# Side-chain swaps in a minibinder against UPF0102 protein DK869_00275

The target is UPF0102 protein DK869_00275 from Commensalibacter, or possibly one domain of it.

Target sequence: MIKFSNRQNDFNSYSFTNKNYSAGLFAEEKVASYLKKLDWNILNQRYRCPFGEIDLIAQRADYILFVEVKKRKTLRKALFALTNRQKQRLINSANCYLETYNMNNINNVQFDYIILDSQNRIEHLENITAY

Starting binder sequence: MIKFKILFGFPLIEFDDATAGAAWVQMGILAKKYGIDPKKYHKNPLGFVEKIKENIDNMDLTEEQRKNLLKGLDKVTKKLKKIEKELQ

Predicted starting complex, target first:
Amino acid sequence: MIKFSNRQNDFNSYSFTNKNYSAGLFAEEKVASYLKKLDWNILNQRYRCPFGEIDLIAQRADYILFVEVKKRKTLRKALFALTNRQKQRLINSANCYLETYNMNNINNVQFDYIILDSQNRIEHLENITAY
Amino acid sequence: MIKFKILFGFPLIEFDDATAGAAWVQMGILAKKYGIDPKKYHKNPLGFVEKIKENIDNMDLTEEQRKNLLKGLDKVTKKLKKIEKELQ
């Protein structure tokens, strides 16, 4: 017997069990929801290849977006971690993805950092490769 | 020794300038879409960049997108010329 239930009222009962989830997984889901509210269509999460990894990949119009999600204690530490090496690793992973998947109707690429602080507030650094 | 092999057949290129890196990725997308075969340029990455530039007005890009790509491709060209000079 397959049972379907309305789970809207279950959110309060599950709040205590959420302590067992990885903080990283919760952070990425929060960022994915944030991007969806900005009309991004999420194509992939936690993409991995031999040259690196990408936390979120999304499409909006003719743009493909590659996102690194950082959880940080201070903005200064997150900005310091935004090094050329980190950017290069994200770029290399994006090349890996684009060689694997056919991307119809894409003309532009954008690379973003999204930072969650200790209170799970989002800071969105758009276009970190600067056009 | 990290192997970075793209479908373009070029050796691993490490861009200190993230604008150049993003333009390199975008150039790969556009080459694939517009039938510019990177295998013809595997030993001539400067020629590959020139081929993209020659065709850029026929690509489905806004003026702002075109200007931004050209800025990035200029930086790619500078890096490639520096690599070529260092191999002399």
């Amino acid at each position: 017997m397959i049972k379907f239930s309305n789970r809207q009222n279950d959110f309060n009962s599950y709040s205590f069990t959420n302590k067992n989830y990885s903080a990283g997984l919760f952070a990425e889901e929060k960022v994915a929801s944030y991007l969806k509210k900005l009309d991004w269509n999420i194509l992939n999460q936690r993409y991995r290849c031999p040259f690196g990894e990408i936390d979120l990949i999304a499409q909006r119009a003719d743009y493909i977006l590659f996102v690194e999600v950082k959880k940080r204690k201070t903005l200064r530490k997150a900005l310091f971690a935004l090094t050329n090496r980190q950017k290069q690793r994200l770029i290399n992973s994006a090349n890996c993805y684009l060689e694997t998947y056919n991307m119809n109707n894409i003309n532009n690429v954008q690379f973003d950092y999204i930072i969650l602080d200790s209170q799970n507030r989002i800071e969105h650094l758009e276009n970190i490769t600067a056009y | 020794m990290i192997k970075f092999k793209i479908l373009f057949g070029f050796p691993l290129i490490e861009f200190d300038d993230a604008t150049a890196g993003a333009a390199w990725v975008q150039m790969g997308i556009l080459a694939k879409k517009y039938g510019i075969d990177p295998k013809k340029y595997h030993k001539n990455p400067l020629g590959f960049v020139e081929k993209i530039k020659e065709n850029i007005d026929n690509m489905d890009l806004t003026e702002e997108q075109r200007k931004n790509l050209l800025k990035g491709l200029d930086k790619v060209t500078k890096k490639l010329k520096k690599i070529e000079k260092e191999l002399q």

All structures and binding effects described here are predicted by computation, and none has been measured in a laboratory.

1. The first round applies I6K/Q26M/N68Y to the starting binder, and the variant is predicted to bind more weakly. The swaps put a positive charge in a loop, replace an amide with a nonpolar chain in helix 1, and add an aromatic ring to helix 3. Neither design has a reliable placement on the target, so contacts cannot explain the result. The starting sequence remains the baseline, the best design so far.

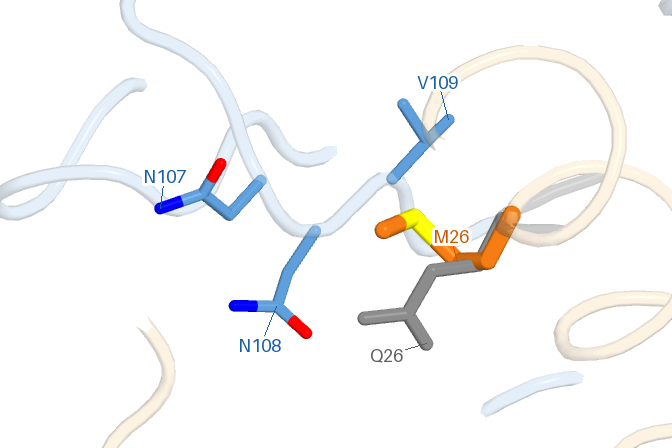
Q26M near target Asn107, Asn108 and Val109, with the old binder laid onto the new pose, the old side chain in gray, the new one in orange and target residues in blue. These views use one predicted model apiece and draw its polar contacts as dashes; the text counts only contacts that most of the models share.

2. L12R is predicted to leave binding about the same. Trading a hydrophobic loop residue for a long, charged one is a substantial chemical change, but the binder's position is uncertain either way. The swap is not kept.

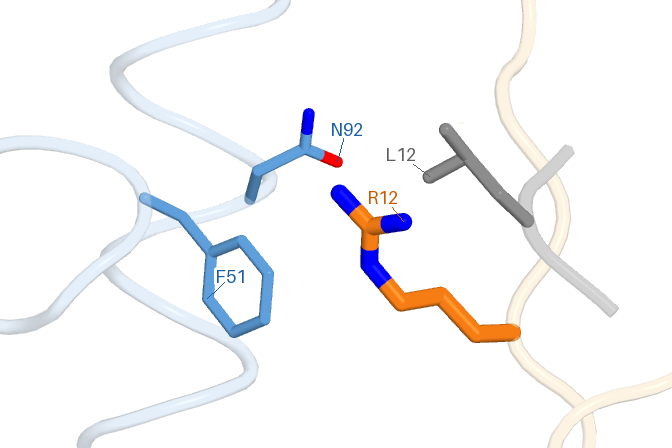
L12R beside target Phe51 and Asn92.

3. With D16Y/A18Q/W24Y, the binder is less likely to bind, by the model. A loop loses a negative charge, while helix 1 gains an amide and exchanges its tryptophan for a smaller ring. There is still no trustworthy pose from which to assign a cause, and the baseline stands.

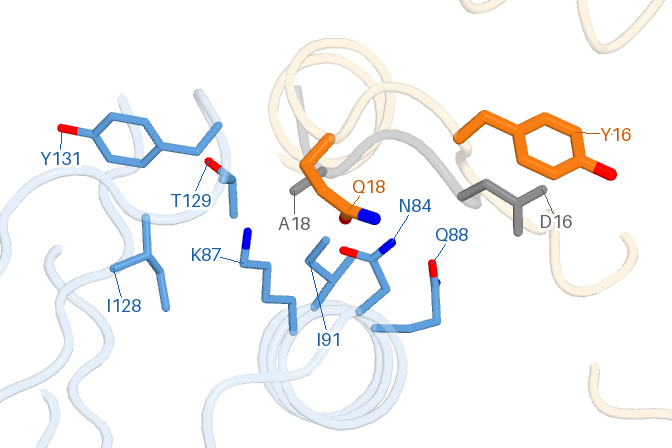
A18Q and D16Y, with target residues including Asn84, Lys87, Gln88 and Tyr131.

4. V25I makes no appreciable difference to predicted binding. It adds a carbon to a branched hydrophobic side chain in helix 1 without settling the binder on the target. Valine stays.

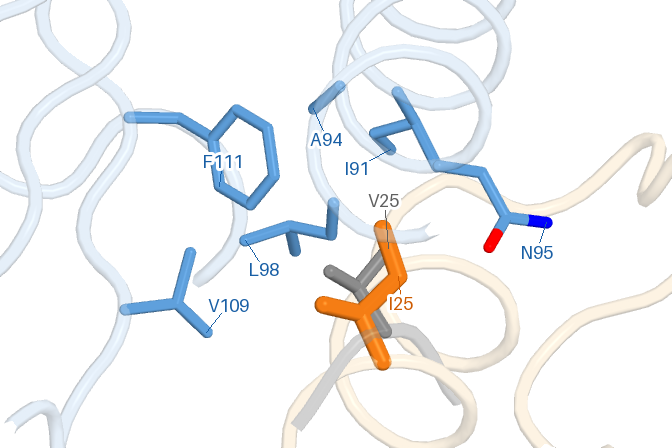
V25I, with target residues including Ile91, Leu98, Val109 and Phe111.

5. Q26T is predicted to impair binding. Threonine is shorter than glutamine and branches next to the backbone, a shape that helices tend to disfavor. That may contribute, but no dependable contacts are available to support the idea. The swap is dropped.

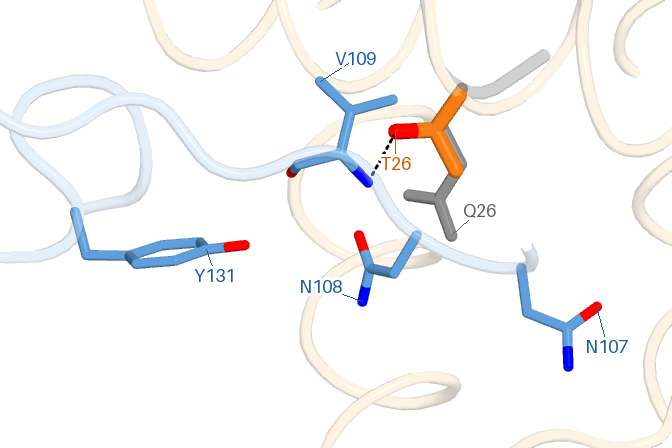
Q26T near target Asn107, Asn108, Val109 and Tyr131.

6. G21F is predicted to diminish binding. A large ring replaces a helix 1 residue that has no side chain, which could crowd its surroundings. With the pose unresolved this is only conjecture, and glycine is retained.

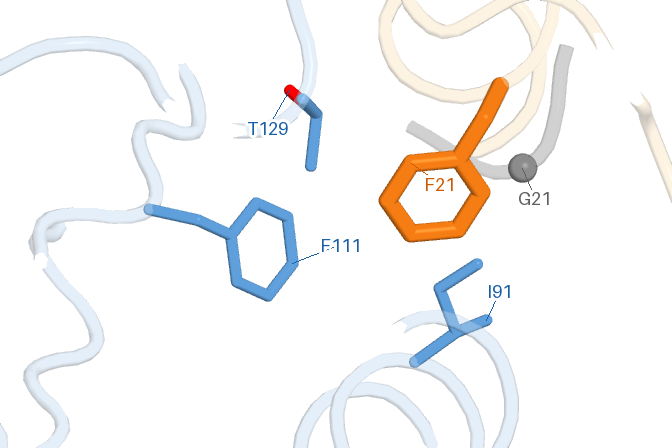
G21F near target Ile91, Phe111 and Thr129.

7. The combination I6S/L7F/Q65N is predicted to bind more tightly, and the binder now takes up a well-defined position. In its N-terminal loop, Ser6 grazes target Asn95 and Phe7 rests against target Glu99, both on a target helix. In binder helix 3, Asn65 forms hydrogen bonds with the target strand residues Tyr63 and Asn108. The ring offers a broad packing surface and the amide offers polar pairing, but this round cannot separate their contributions. All three swaps enter the baseline.

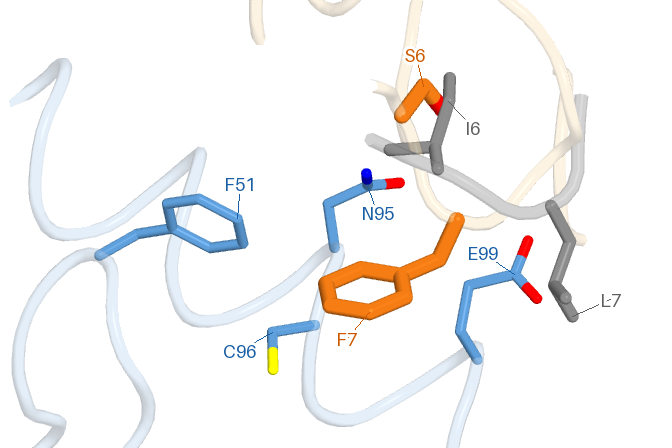
L7F and I6S, with target Phe51, Asn95, Cys96 and Glu99.

8. K5E/F15I is predicted to improve binding. The swapped loop residues do little to explain it: position 5 has no lasting target contact with either charge, and position 15 only brushes target Gln88 with either side chain. Elsewhere, the backbone of binder Asp16 gains a hydrogen bond to Gln88, while binder Phe4 leaves target Phe51 and binder Thr19 loses its bond to the backbone of target Tyr131. The effect may come from a rearranged loop. Both swaps are carried forward.

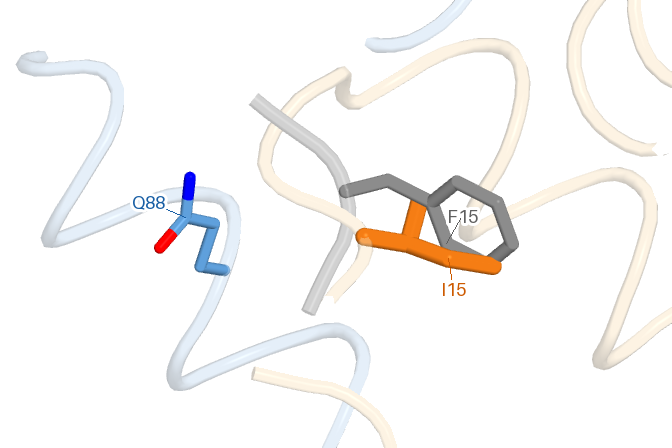
F15I beside target Gln88.

9. After N65Q, the design is predicted to bind far more weakly. Binder Asn65 had been hydrogen-bonded to target Tyr63 and Asn108, whereas the glutamine variant has no reliable pose at all. The two residues carry the same amide and differ by one methylene group, so reach or flexibility seems to matter here. Asn65 stays in the baseline.

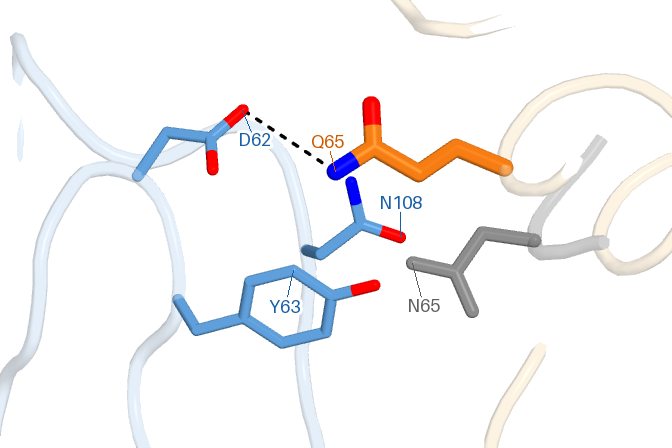
N65Q, with target Asp62, Tyr63 and Asn108.

10. The model rates I15F/Q26N as less likely to bind. Binder position 15 still only skims target Gln88. Asn26 keeps the hydrogen bonds that Gln26 made to the backbone of target Asn107 and Val109, and also packs against Val109. Binder Leu12 and Leu30 gain packing on target Phe51 and Asn107, respectively, but the backbone bond from binder Asp16 to Gln88 disappears. These mixed changes do not identify a cause, and the pair is set aside.

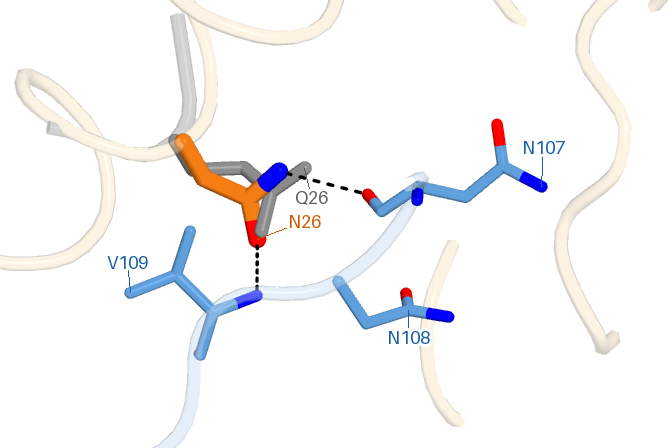
Q26N beside target Asn107, Asn108 and Val109.

11. I29V/E64K is predicted to boost binding. In binder helix 1, Ile29 lay against target Leu98 and Ile106, and the smaller Val29 touches Val109 as well, suggesting a good fit to this hydrophobic patch. Position 64 in helix 3 reverses its charge but stays at the fringe of target Asn127. Binder Phe4 gains packing on target Asn95 and binder Leu30 on target Asn107, while binder Val25 loses touch with Val109. Neither swap can be credited alone, and the two together define the new baseline.

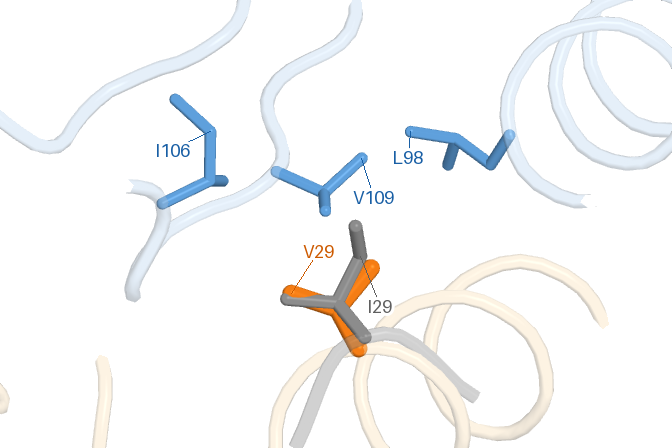
I29V, with target Leu98, Ile106 and Val109.

12. M1F/T19L/Q26E is predicted to impair binding severely, and the defined pose is lost. In the baseline, the backbone of binder Met1 bonds to target Gln88, and binder Thr19 bonds to the backbone of target Thr129. Binder Gln26 bonds to the backbone of target Asn107 and Val109 while packing on Asn108 and Val109. Leucine lacks threonine's hydroxyl, and glutamate cannot donate a hydrogen bond as an amide does. Either loss could matter, as could the new ring at position 1. None of the swaps is kept.

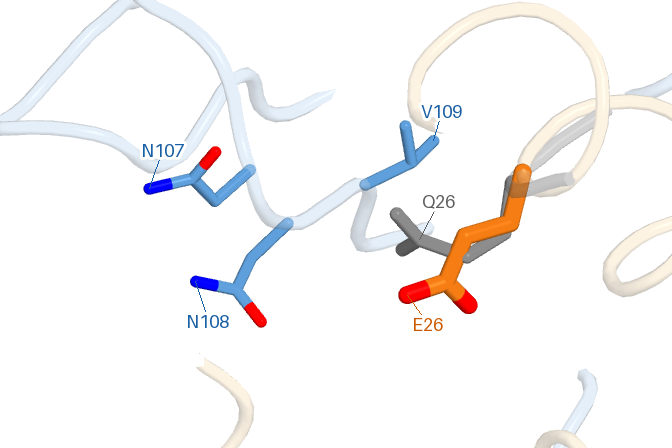
Q26E near target Asn107, Asn108 and Val109.

13. I15F on its own is predicted to diminish binding. Binder Ile15 has no persistent target contact in this baseline, while Phe15 bonds to target Gln88 through its backbone. Binder Leu12 gains packing on target Phe51 and binder Val25 on target Val109, but binder Phe4 comes away from target Asn95. The added contacts do not account for the outcome, which may reflect how the whole loop sits. Ile15 remains.

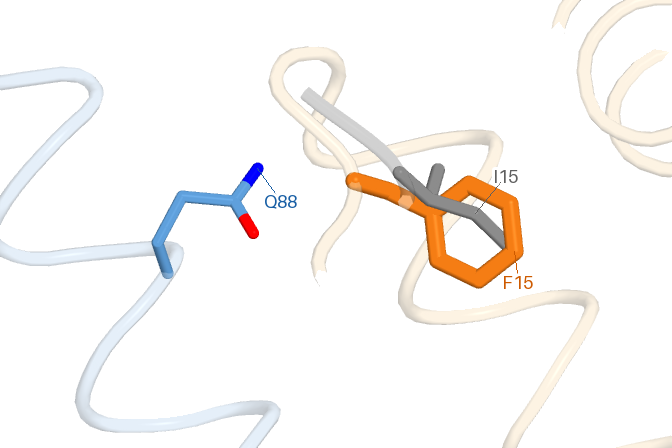
I15F next to target Gln88.

14. The variant F4Y/D16Q/V29I is predicted to bind more weakly. Binder Phe4 packed on target Asn95, but the more polar Tyr4 finds no steady partner. The backbone bond from binder position 16 to target Gln88 fades to a glancing contact. Ile29 touches target Leu98, Ile106 and Val109 just as valine did, and binder Val25 regains Val109. The visible losses thus lie in the loop, although the swaps are not tested separately. The baseline is unchanged.

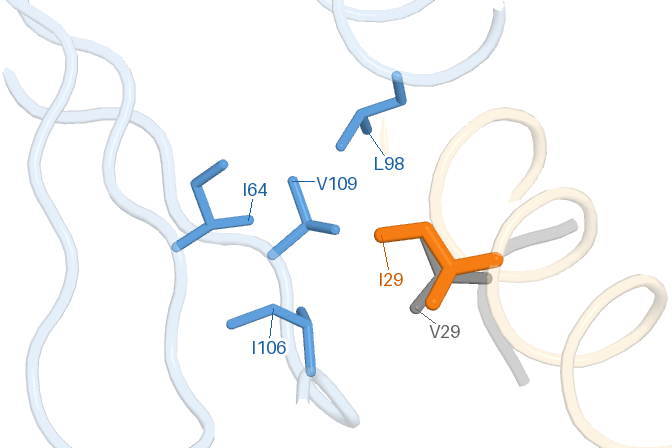
V29I, with target Ile64, Leu98, Ile106 and Val109.

15. I2L/N68D makes the design less likely to bind, by the model. Binder Ile2 packed against Gln88 and Ile91 on the target helix, and Leu2, the same size but differently branched, holds no lasting contact. In binder helix 3, Asn68 lightly touched target Asn127 and Ala130, while the charged Asp68 brushes only Asn127. Lost packing at the N-terminus is a plausible cause, though the added charge may contribute. Both swaps are discarded.

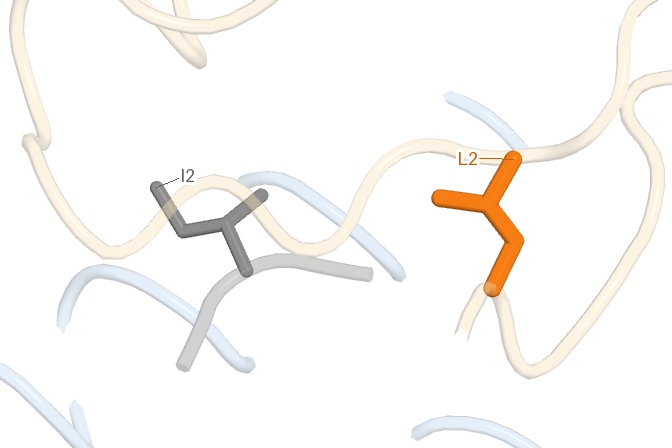
I2L, with the old binder laid onto the new pose and no target residue close enough to be drawn.

16. A22L/V29E is predicted to diminish binding sharply, leaving no dependable pose. Both swaps fall on the contact face of binder helix 1. Ala22 sat against target Phe111 and Thr129, where leucine may be too bulky. Val29 sat against target Leu98, Ile106 and Val109, where a carboxylate would probably shed water without finding a polar partner. Either mismatch could suffice, and the baseline keeps alanine and valine.

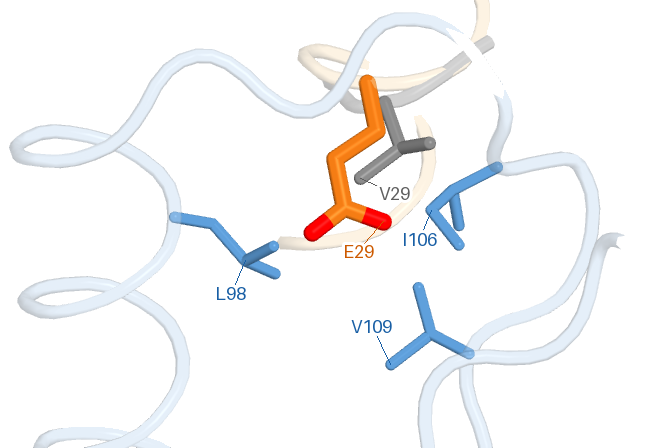
V29E near target Leu98, Ile106 and Val109, with the variant laid onto the earlier design's pose.

17. N65Q, now in a baseline that carries Val29 and Lys64, is predicted to impair binding. The pose survives this time. Binder Gln65 keeps the hydrogen bond to target Tyr63 but only packs on target Asn108, which bonds to binder Gln26 instead. Gln26 loses its bond to the backbone of target Val109, and binder Phe4 and Lys33 lose packing on target Asn95 and Asn107, respectively. New packing by binder Ala18 and Val25 apparently does not compensate. As in round 9, the shorter amide seems the better fit, and Asn65 stays.

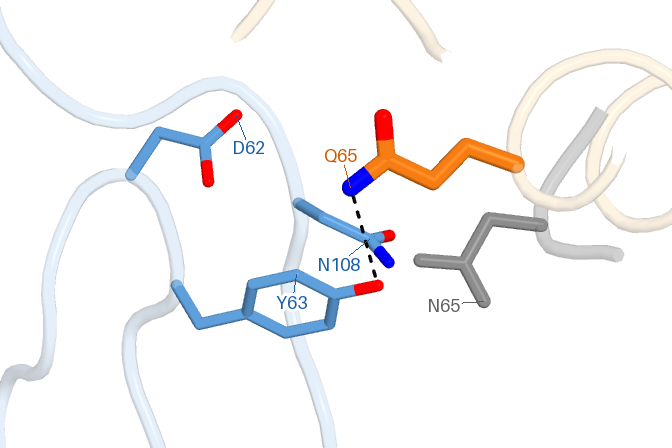
N65Q beside target Asp62, Tyr63 and Asn108.

18. With Q26N alone, the design is predicted to bind more tightly. Binder Asn26 keeps the backbone hydrogen bond and packing at target Val109, giving up glutamine's contacts with target Asn107 and Asn108. Nearby, binder Val25 packs on Val109 and binder Lys33 bonds to target Asn105, although binder Asp60 loses a bond to Asn107. The shorter amide may let helix 1 settle more comfortably against the target strand. That benefit was not evident alongside I15F in the earlier baseline of round 10. Asn26 is adopted.

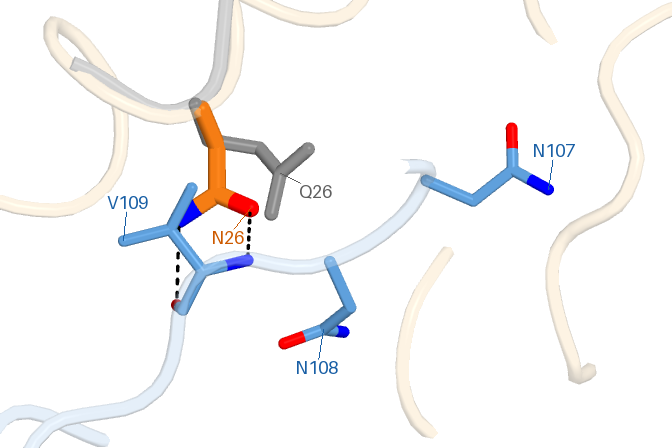
Q26N, with target Asn107, Asn108 and Val109.

19. I15F, applied to the baseline with Asn26, is predicted to improve binding. Either side chain only grazes target Gln88, and the changes occur elsewhere in the loop. Binder Phe4 packs on target Phe51, and binder Phe7 gains packing and a backbone hydrogen bond at target Asn95. In exchange, binder Met1 loses its backbone bonds to target Gln88 and Asn92, and binder Ile2 leaves target Ile91. The same swap had the opposite predicted effect in round 13, when position 26 was glutamine, so it probably acts indirectly and depends on the rest of the binder. Phe15 is kept.

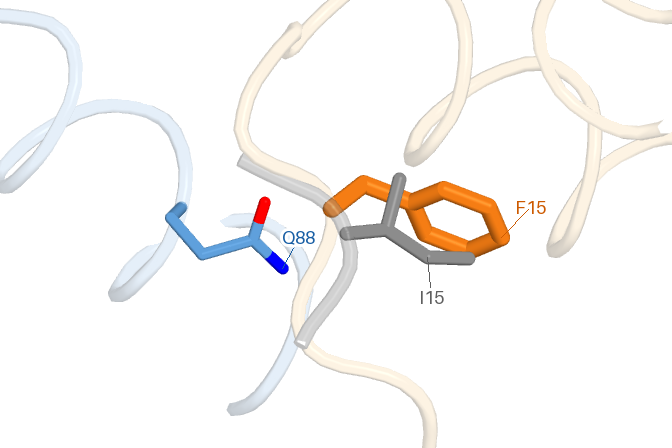
I15F near target Gln88.

The design from round 19 is the best overall. It has a confidently modelled interface and is predicted to bind far more tightly than the starting binder. It carries K5E/I6S/L7F/Q26N/I29V/E64K/Q65N, with position 15 back at its original phenylalanine.

Final binder sequence: MIKFESFFGFPLIEFDDATAGAAWVNMGVLAKKYGIDPKKYHKNPLGFVEKIKENIDNMDLTEKNRKNLLKGLDKVTKKLKKIEKELQ

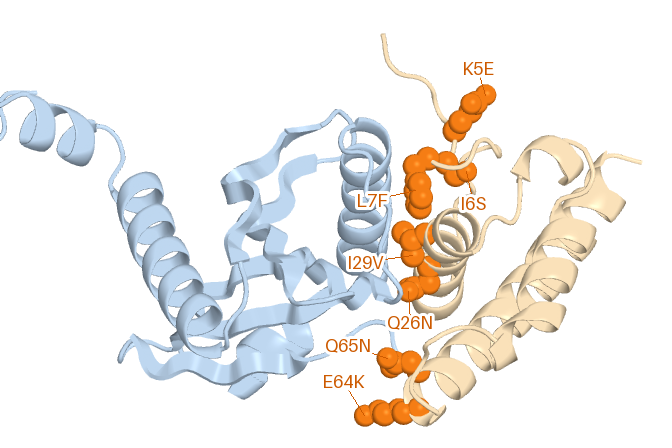
The whole final complex, with the target in pale blue, the binder in pale orange and the side chains that differ from the start as orange spheres.

For this target, the predictions favor a binder helix that lays compact nonpolar side chains on a hydrophobic surface. Binder Ala22 meets target Phe111 and Thr129, and binder Val25 and Val29 cover target Val109, with Val29 also reaching Ile106. Short polar groups supply the accompanying hydrogen bonds: binder Thr19 and Asn26 to the backbone of target Thr129 and Val109, respectively, and binder Asn65 to target Tyr63. The preference for asparagine over glutamine has direct support from single swaps at both 26 and 65.

Around this core, the modelled interface uses large nonpolar side chains in the binder's N-terminal loop, with Phe4 and Leu12 on target Phe51 and Phe7 along target Asn95, Leu98 and Glu99. Binder Lys32, Lys33 and Tyr34 donate hydrogen bonds to the asparagine-rich target loop spanning Asn102 to Asn107. These roles rest mainly on the modelled structure, which also leaves binder Asp60 close to the like-charged target Asp62.

The predictions argue against glutamine at binder position 65 and threonine at 26, and more tentatively against a bulky ring at 21. Extra bulk at 22, a negative charge at 26 or 29, and loss of the hydroxyl at 19 also call for caution, although each was tested only in combination. Position 15 has no fixed preference and is best judged afresh whenever the rest of the binder changes.